A histidine on a helix, followed a turn later by a valine and an isoleucine, marks this site on the Ner winged helix-turn-helix DNA-binding domain-containing protein from Acetobacteraceae.

The target: MSESSNPRQPSRKLTEHEAVIIINRIKGREFQNRIAADFDVNPGRISDIKMGRLYPHLPRPPHWTWPKKTD

The starting binder, a nanobody: QVQLVESGGGLVQAGGSLRLSCAASGFTGIIEFMGWYRQAPGKQRELVAAILSDGFTYYADFVKGRFTISRGNAKNTVYLQMNSLSVEDTAVYYCATDERYGRRYTGYDYWGQGTQVTVSS

Folding the sequences together gives this model.
Amino acid sequence: MSESSNPRQPSRKLTEHEAVIIINRIKGREFQNRIAADFDVNPGRISDIKMGRLYPHLPRPPHWTWPKKTD
Amino acid sequence: QVQLVESGGGLVQAGGSLRLSCAASGFTGIIEFMGWYRQAPGKQRELVAAILSDGFTYYADFVKGRFTISRGNAKNTVYLQMNSLSVEDTAVYYCATDERYGRRYTGYDYWGQGTQVTVSS
């Protein structure tokens, strides 16, 4: 790896297995800013995981991106 | 220092089964994620299956119910039971974990050396 991205950088790149953990924690209703702090990333990175902008192939509850409606 | 030791790979005929094992040692924090990735020649590494400390499991779409991940909590060991194997499953399989301290993740991914799975038709 030509560049070490050690944990203290707020905008470091999340890995796929970290994305699996993050999806599970969002499913558990944890606040995204708390998750971001735990992973030392900007909250926008957590939102990118939630919305499928990063790792779109991972399964997510359908209501995160298109809330189910009854109207 | 976390060490991951994979075992159970080998050569198997299509339709056959293998059971992969991974034992984690040397961690000083909490292992929340244990999972399996695979990489075939000329392809990108892809997540196969994972199990989290709360029991949540993930399987890639290509697994189609053929594989089962399980965790031996007391031994920090994860297993991947692979059934109905096909040639497309041929790859090096890697165990992967994380480590966290309280709520803080270290940012390091831990990987095993890999175990070869070869499925012949």
């Amino acid at each position: 790896m030509s560049e070490s991205s050690n944990p203290r950088q707020p905008s470091r790149k999340l890995t796929e297995h970290e994305a699996v953990i993050i999806i599970n924690r969002i499913k558990g209703r944890e606040f995204q800013n708390r998750i971001a702090a735990d992973f030392d990333v900007n909250p926008g990175r957590i939102s990118d995981i939630k919305m499928g902008r990063l790792y779109p192939h991972l399964p997510r509850p359908p209501h995160w991106t298109w809330p189910k409606k009854t109207d | 220092q976390v060490q991951l030791v994979e075992s159970g790979g080998g050569l198997v005929q299509a339709g056959g089964s293998l059971r992969l094992s991974c034992a984690a040692s040397g961690f000083t924090g909490i292992i929340e994620f244990m999972g399996w990735y695979r990489q075939a020649p000329g392809k990108q590494r892809e997540l196969v299956a994972a199990i989290l400390s709360d029991g949540f499991t993930y399987y890639a779409d290509f697994v189609k119910g053929r594989f089962t991940i399980s965790r031996g909590n007391a031994k920090n060991t994860v297993y991947l039971q692979m059934n109905s194997l096909s040639v497309e499953d041929t790859a090096v399989y890697y165990c992967a974990t994380d480590e966290r301290y309280g709520r803080r993740y270290t940012g390091y991914d831990y990987w095993g050396q890999g175990t070869q799975v070869t499925v012949s038709s």

All structures and effects on binding here are a prediction model's plausible guesses, not measurements. Numbering is sequential along each chain, and every swap is in the nanobody, made on the best design so far, the parent sequence.

The first trial puts leucine in place of Tyr105, serine in place of Thr106 and leucine in place of Asp109, all in CDR3. The model says they greatly strengthen the interface, and all three enter the parent sequence. Leu105 gives up the tyrosine's contacts with target Asp38 but stays against Ile21 and Phe39. Leu109 rests on target His17 without the aspartate's hydrogen bond, and position 106 makes no lasting contact either way. Binder Arg103 and Arg104 gain hydrogen bonds to target Arg25 and Ala37, so the loop may simply sit better.

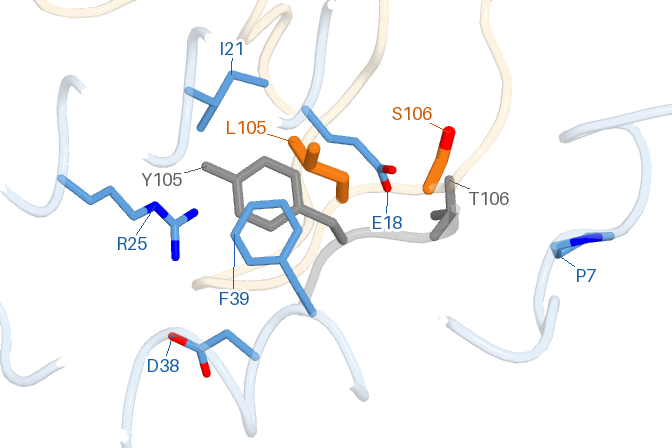
Leucine in place of Tyr105 and serine in place of Thr106 near target Ile21, Asp38 and Phe39, with old side chains gray, new ones orange and target residues blue. Only one of the repeated predictions is pictured each time, with dashes for its possible hydrogen bonds; the text goes by what most predictions agree on, which may be fewer bonds.

The variant with lysine in place of Phe33, leucine in place of Phe56 and leucine in place of Tyr108 looks, in prediction, like a far worse binder. No reliable pose emerges. In the parent sequence, CDR1's Phe33 covers target His17, Val20 and Ile21, while CDR2's Phe56 lies against target Asn24. Burying a charge on that largely nonpolar patch is one likely cost.

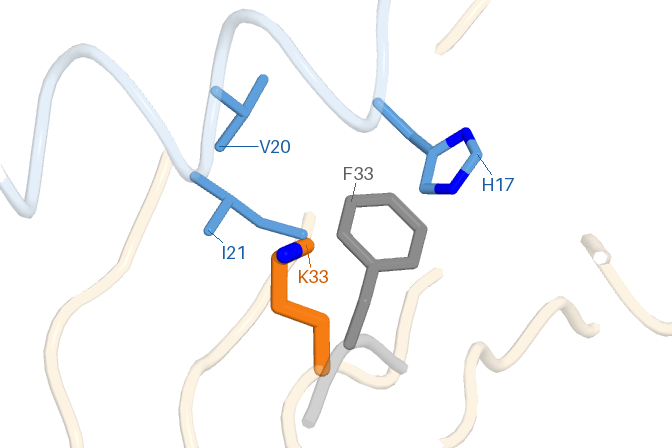
Lysine in place of Phe33, laid onto the earlier pose beside target His17, Val20 and Ile21.

Computationally, the nanobody with glutamine in place of Asp54 and tyrosine in place of Leu109 binds less well than the parent sequence. Tyr109 still meets target His17, but Gln54 drops CDR2's hydrogen bond to target Asn24, which may explain the decline.

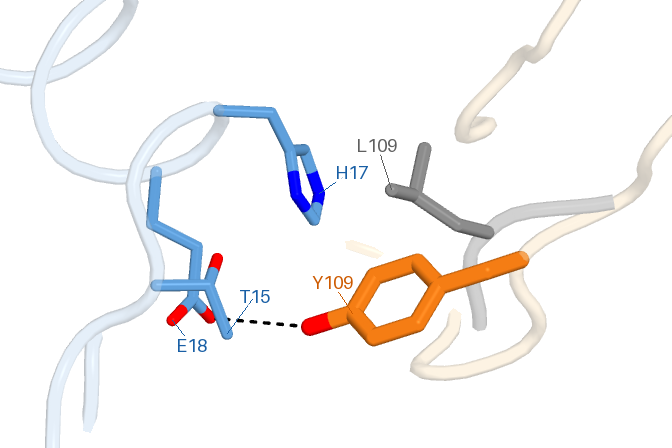
Tyrosine in place of Leu109, near target Thr15, His17 and Glu18.

With glutamate in place of Asp98 and lysine in place of Leu105, predicted affinity falls. Glu98 keeps the aspartate's hydrogen bond to target His17 but brings its charge near Glu18. Lys105 leaves target Ile21 and Phe39, and the hydrogen bonds gained by the CDR3 arginines disappear.

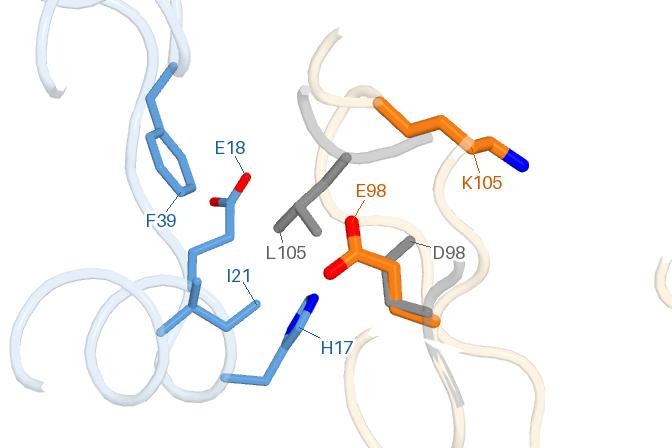
Lysine in place of Leu105 and glutamate in place of Asp98, with target His17, Glu18, Ile21 and Phe39.

For modelled binding, glutamate in place of Tyr108 with aspartate in place of Leu109 is a large step backward. Position 108 stays off the target and Asp109 still touches target His17, so the contacts offer no clear explanation.

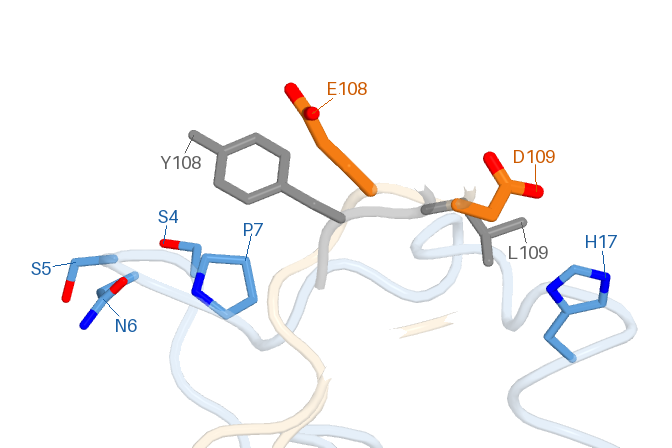
Aspartate in place of Leu109 and glutamate in place of Tyr108, with target His17 and Ser4 through Pro7.

Arginine in place of Ile30, alanine in place of Leu52 and valine in place of Ser106 greatly weaken the interface, the model says. It cannot place this variant with confidence. Of the three original residues, only CDR2's Leu52 steadily touches the target, at Ile21 and Asn24, and alanine is probably too short to stand in.

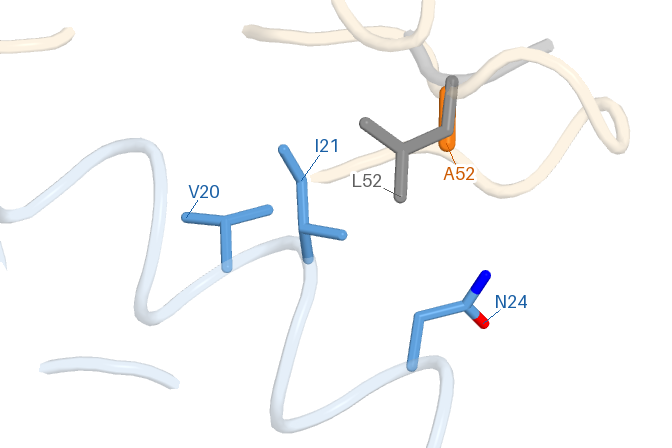
Alanine in place of Leu52, laid onto the earlier pose beside target Val20, Ile21 and Asn24.

With isoleucine in place of Phe33 and phenylalanine in place of Leu109, the modelled variant looks like a far worse binder. Its pose is uncertain. Both original side chains lie against target His17, so shape may matter there as well as hydrophobicity.

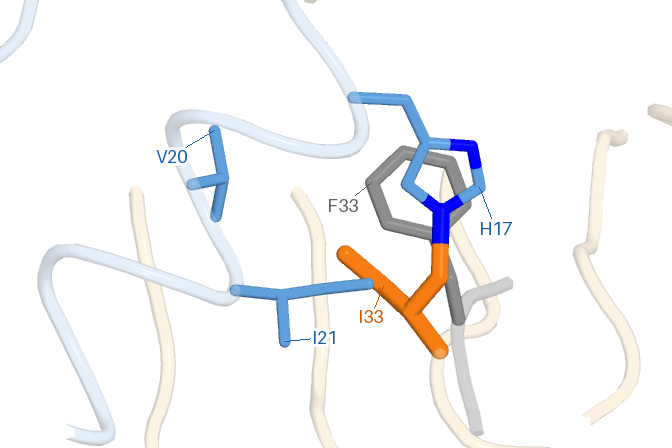
Isoleucine in place of Phe33, with target His17, Val20 and Ile21.

The nanobody carrying leucine in place of both Asp54 and Asp98 is computed to bind far less well. The aspartates' hydrogen bonds to target Asn24 and His17 are gone, and the leucines only graze the surface, apparently offering little in exchange.

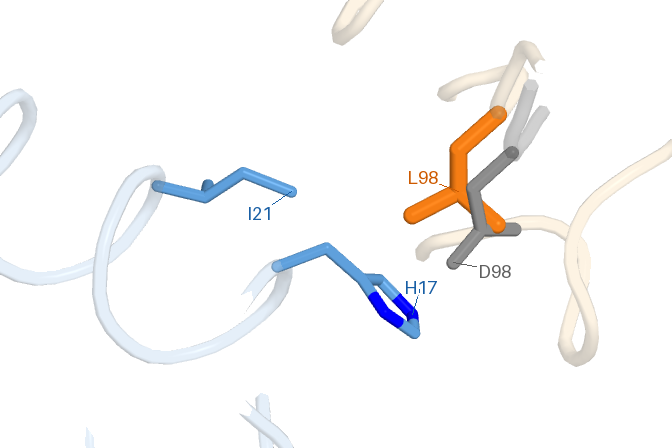
Leucine in place of Asp98, near target His17 and Ile21.

With arginine in place of Leu105 and histidine in place of Leu109, expected affinity falls sharply. His109 stays against target His17. Arg105 keeps target Phe39 but loses Ile21 and approaches Arg12, plausibly trading nonpolar contact for repulsion.

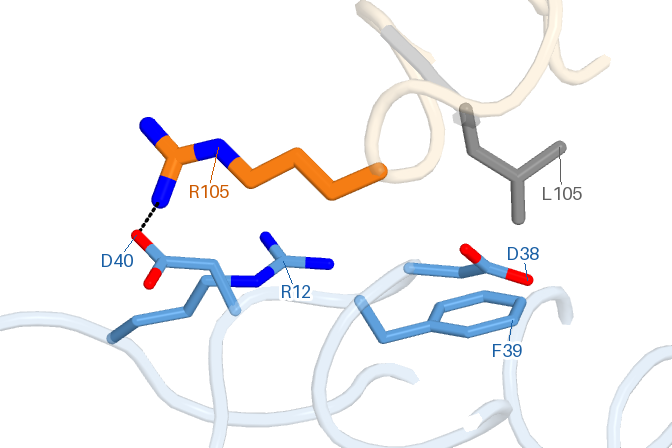
Arginine in place of Leu105 near target Arg12 and Phe39, with the old binder laid onto the new pose.

In terms of predicted binding, phenylalanine in place of Leu52 with glutamine in place of Tyr108 is a step backward. The ring adds target Val20 to the leucine's contacts, and position 108 remains free. However, binder Leu47 loses target Glu16, and binder Arg103 and Arg104 lose hydrogen bonds. Perhaps the extra bulk shifts the nanobody.

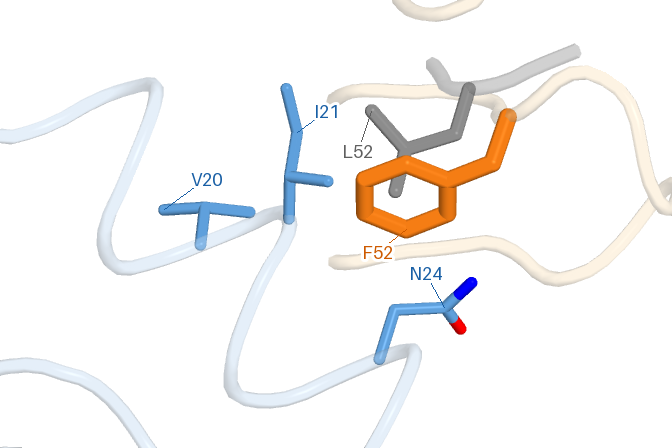
Phenylalanine in place of Leu52, with target Val20, Ile21 and Asn24.

The next trial tries glutamine in place of Phe33, again with leucine in place of both Phe56 and Tyr108. The model says the interface is much weaker, and finds no convincing pose. Since neutral glutamine also fares badly, lysine's charge is unlikely to be the whole story in the earlier trial. The lost aromatic rings are the common factor.

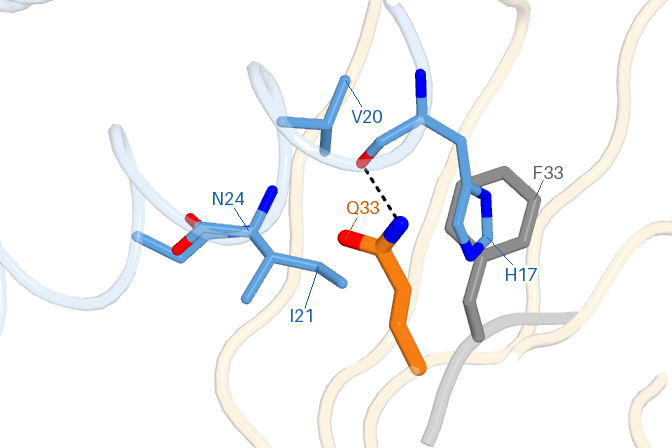
Glutamine in place of Phe33, with target His17, Val20, Ile21 and Asn24.

The variant with serine in place of Asp54 and tyrosine in place of Ser106 looks like a worse binder in the model. Ser54 misses target Asn24, and Tyr106 merely brushes target Glu18. CDR3 also seems disturbed: its Asp98 and Arg104 lose hydrogen bonds, and Leu105 slips off target Ile21.

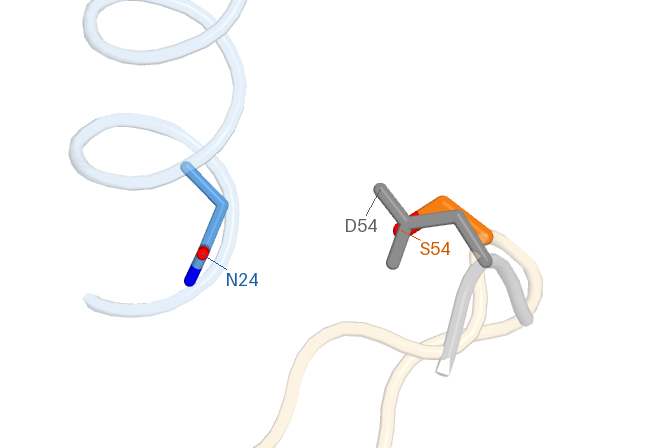
Serine in place of Asp54, beside target Asn24.

Computationally, methionine in place of Glu32 with serine in place of Asp98 makes binding much less favorable. Met32 in CDR1 meets target Ile21 more fully than the glutamate does, but Ser98 hardly reaches target His17. Losing that hydrogen bond, along with those from the CDR3 arginines, probably outweighs the added packing.

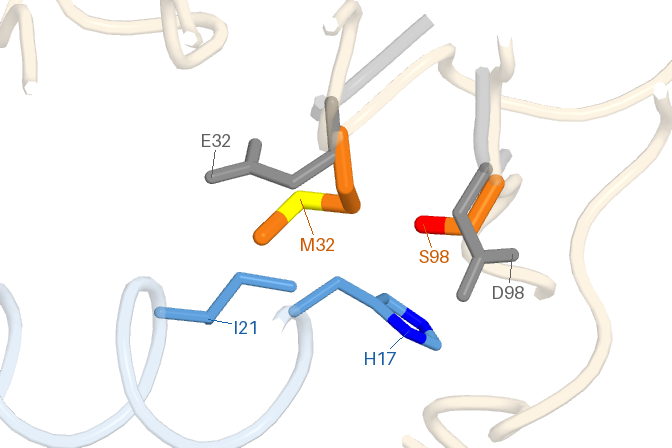
Serine in place of Asp98 and methionine in place of Glu32, with target His17 and Ile21.

With valine in place of Tyr58 and isoleucine in place of Tyr108, predicted affinity rises, and both swaps join the parent sequence. In CDR2, the tyrosine lies on target Leu58 and Pro59. The smaller valine keeps Pro59 and picks up target Val20, which binder Leu52 now reaches too. Position 108 still makes no steady contact, so a snugger CDR2 is the likelier cause, though neither swap is tested alone.

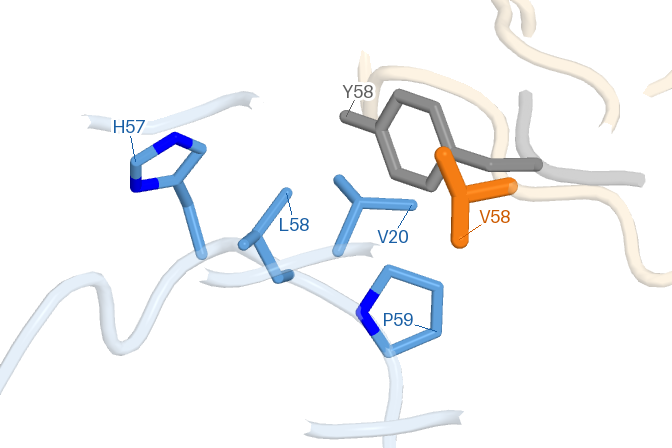
Valine in place of Tyr58, with target Val20, His57, Leu58 and Pro59.

For computed binding, tyrosine in place of Phe33, serine in place of Asp54 and tryptophan in place of Leu105 are a large step back from the new parent sequence. Each keeps its predecessor's contacts, and Trp105 adds target Arg12 and Asp38. Yet binder Asp98 comes off target His17, and binder Arg103 loses its hydrogen bond to target Arg25. The larger side chains may be displacing their neighbors.

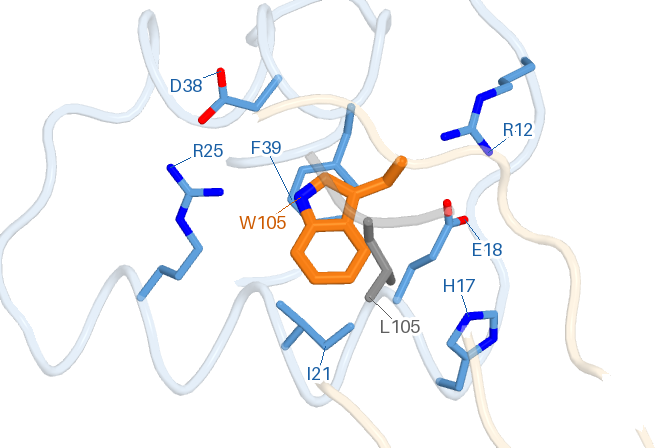
Tryptophan in place of Leu105, with target Arg12, Ile21, Asp38 and Phe39.

The model says isoleucine in place of Arg104 and lysine in place of Gly107 weaken the interface. Ile104 forfeits the hydrogen bond to the backbone of target Ala37. Where the glycine skims target His17 and Glu18, Lys107 presses against the target's like-charged Arg12. Binder Asp98 again loses target His17, and binder Phe33 loses target Ile21.

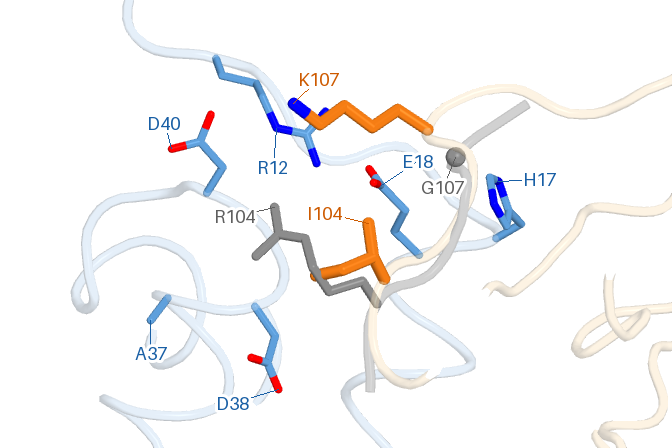
Lysine in place of Gly107 and isoleucine in place of Arg104, with target Arg12, His17, Glu18 and Ala37.

The nanobody with threonine in place of Leu52 and histidine in place of Asp98 looks neither better nor worse in prediction, so the parent sequence stands. Thr52 exchanges packing against target Val20, Ile21 and Asn24 for a hydrogen bond to Asn24, while His98 preserves both the hydrogen bond and the packing with target His17. Each seems a workable substitute, though opposing effects could be cancelling.

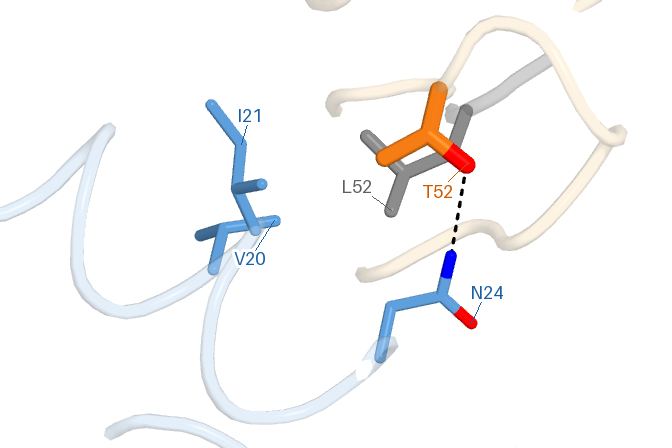
Threonine in place of Leu52, with target Val20, Ile21 and Asn24.

The best design overall carries Val58, Leu105, Ser106, Ile108 and Leu109. It is predicted to bind far better than the starting nanobody, with a confidently modelled interface.

Its sequence: QVQLVESGGGLVQAGGSLRLSCAASGFTGIIEFMGWYRQAPGKQRELVAAILSDGFTVYADFVKGRFTISRGNAKNTVYLQMNSLSVEDTAVYYCATDERYGRRLSGILYWGQGTQVTVSS

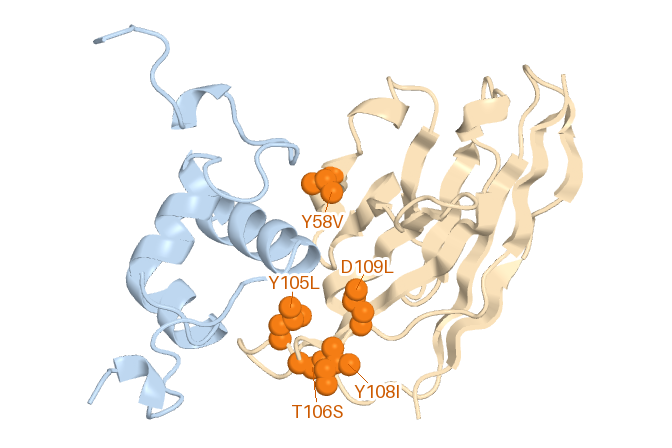
The final complex, target pale blue and binder pale orange, with side chains that differ from the start as orange spheres.

The predictions favor a binder that covers the target's His17, Val20 and Ile21 with closely fitting nonpolar side chains: phenylalanine at 33, leucine at 52 and 109, and a compact valine at 58, with leucine at 105 bridging target Ile21 and Phe39. Around that core they favor hydrogen bonds, from aspartate or perhaps histidine at 98 to target His17, from Asp54 to target Asn24, and from Arg103 and Arg104 to target Arg25 and Ala37. In the best design, binder Arg103 also forms salt bridges with target Glu30 and Asp38, and binder Phe56 lies along target Val20, Asn24 and Lys27.

The predictions disfavor replacing binder Phe33, putting positive charge at 105 or 107 near target Arg12, making both 108 and 109 acidic, and adding bulk that gains local contact while hydrogen bonds are lost elsewhere. Because every trial combines swaps, each of these preferences remains an inference.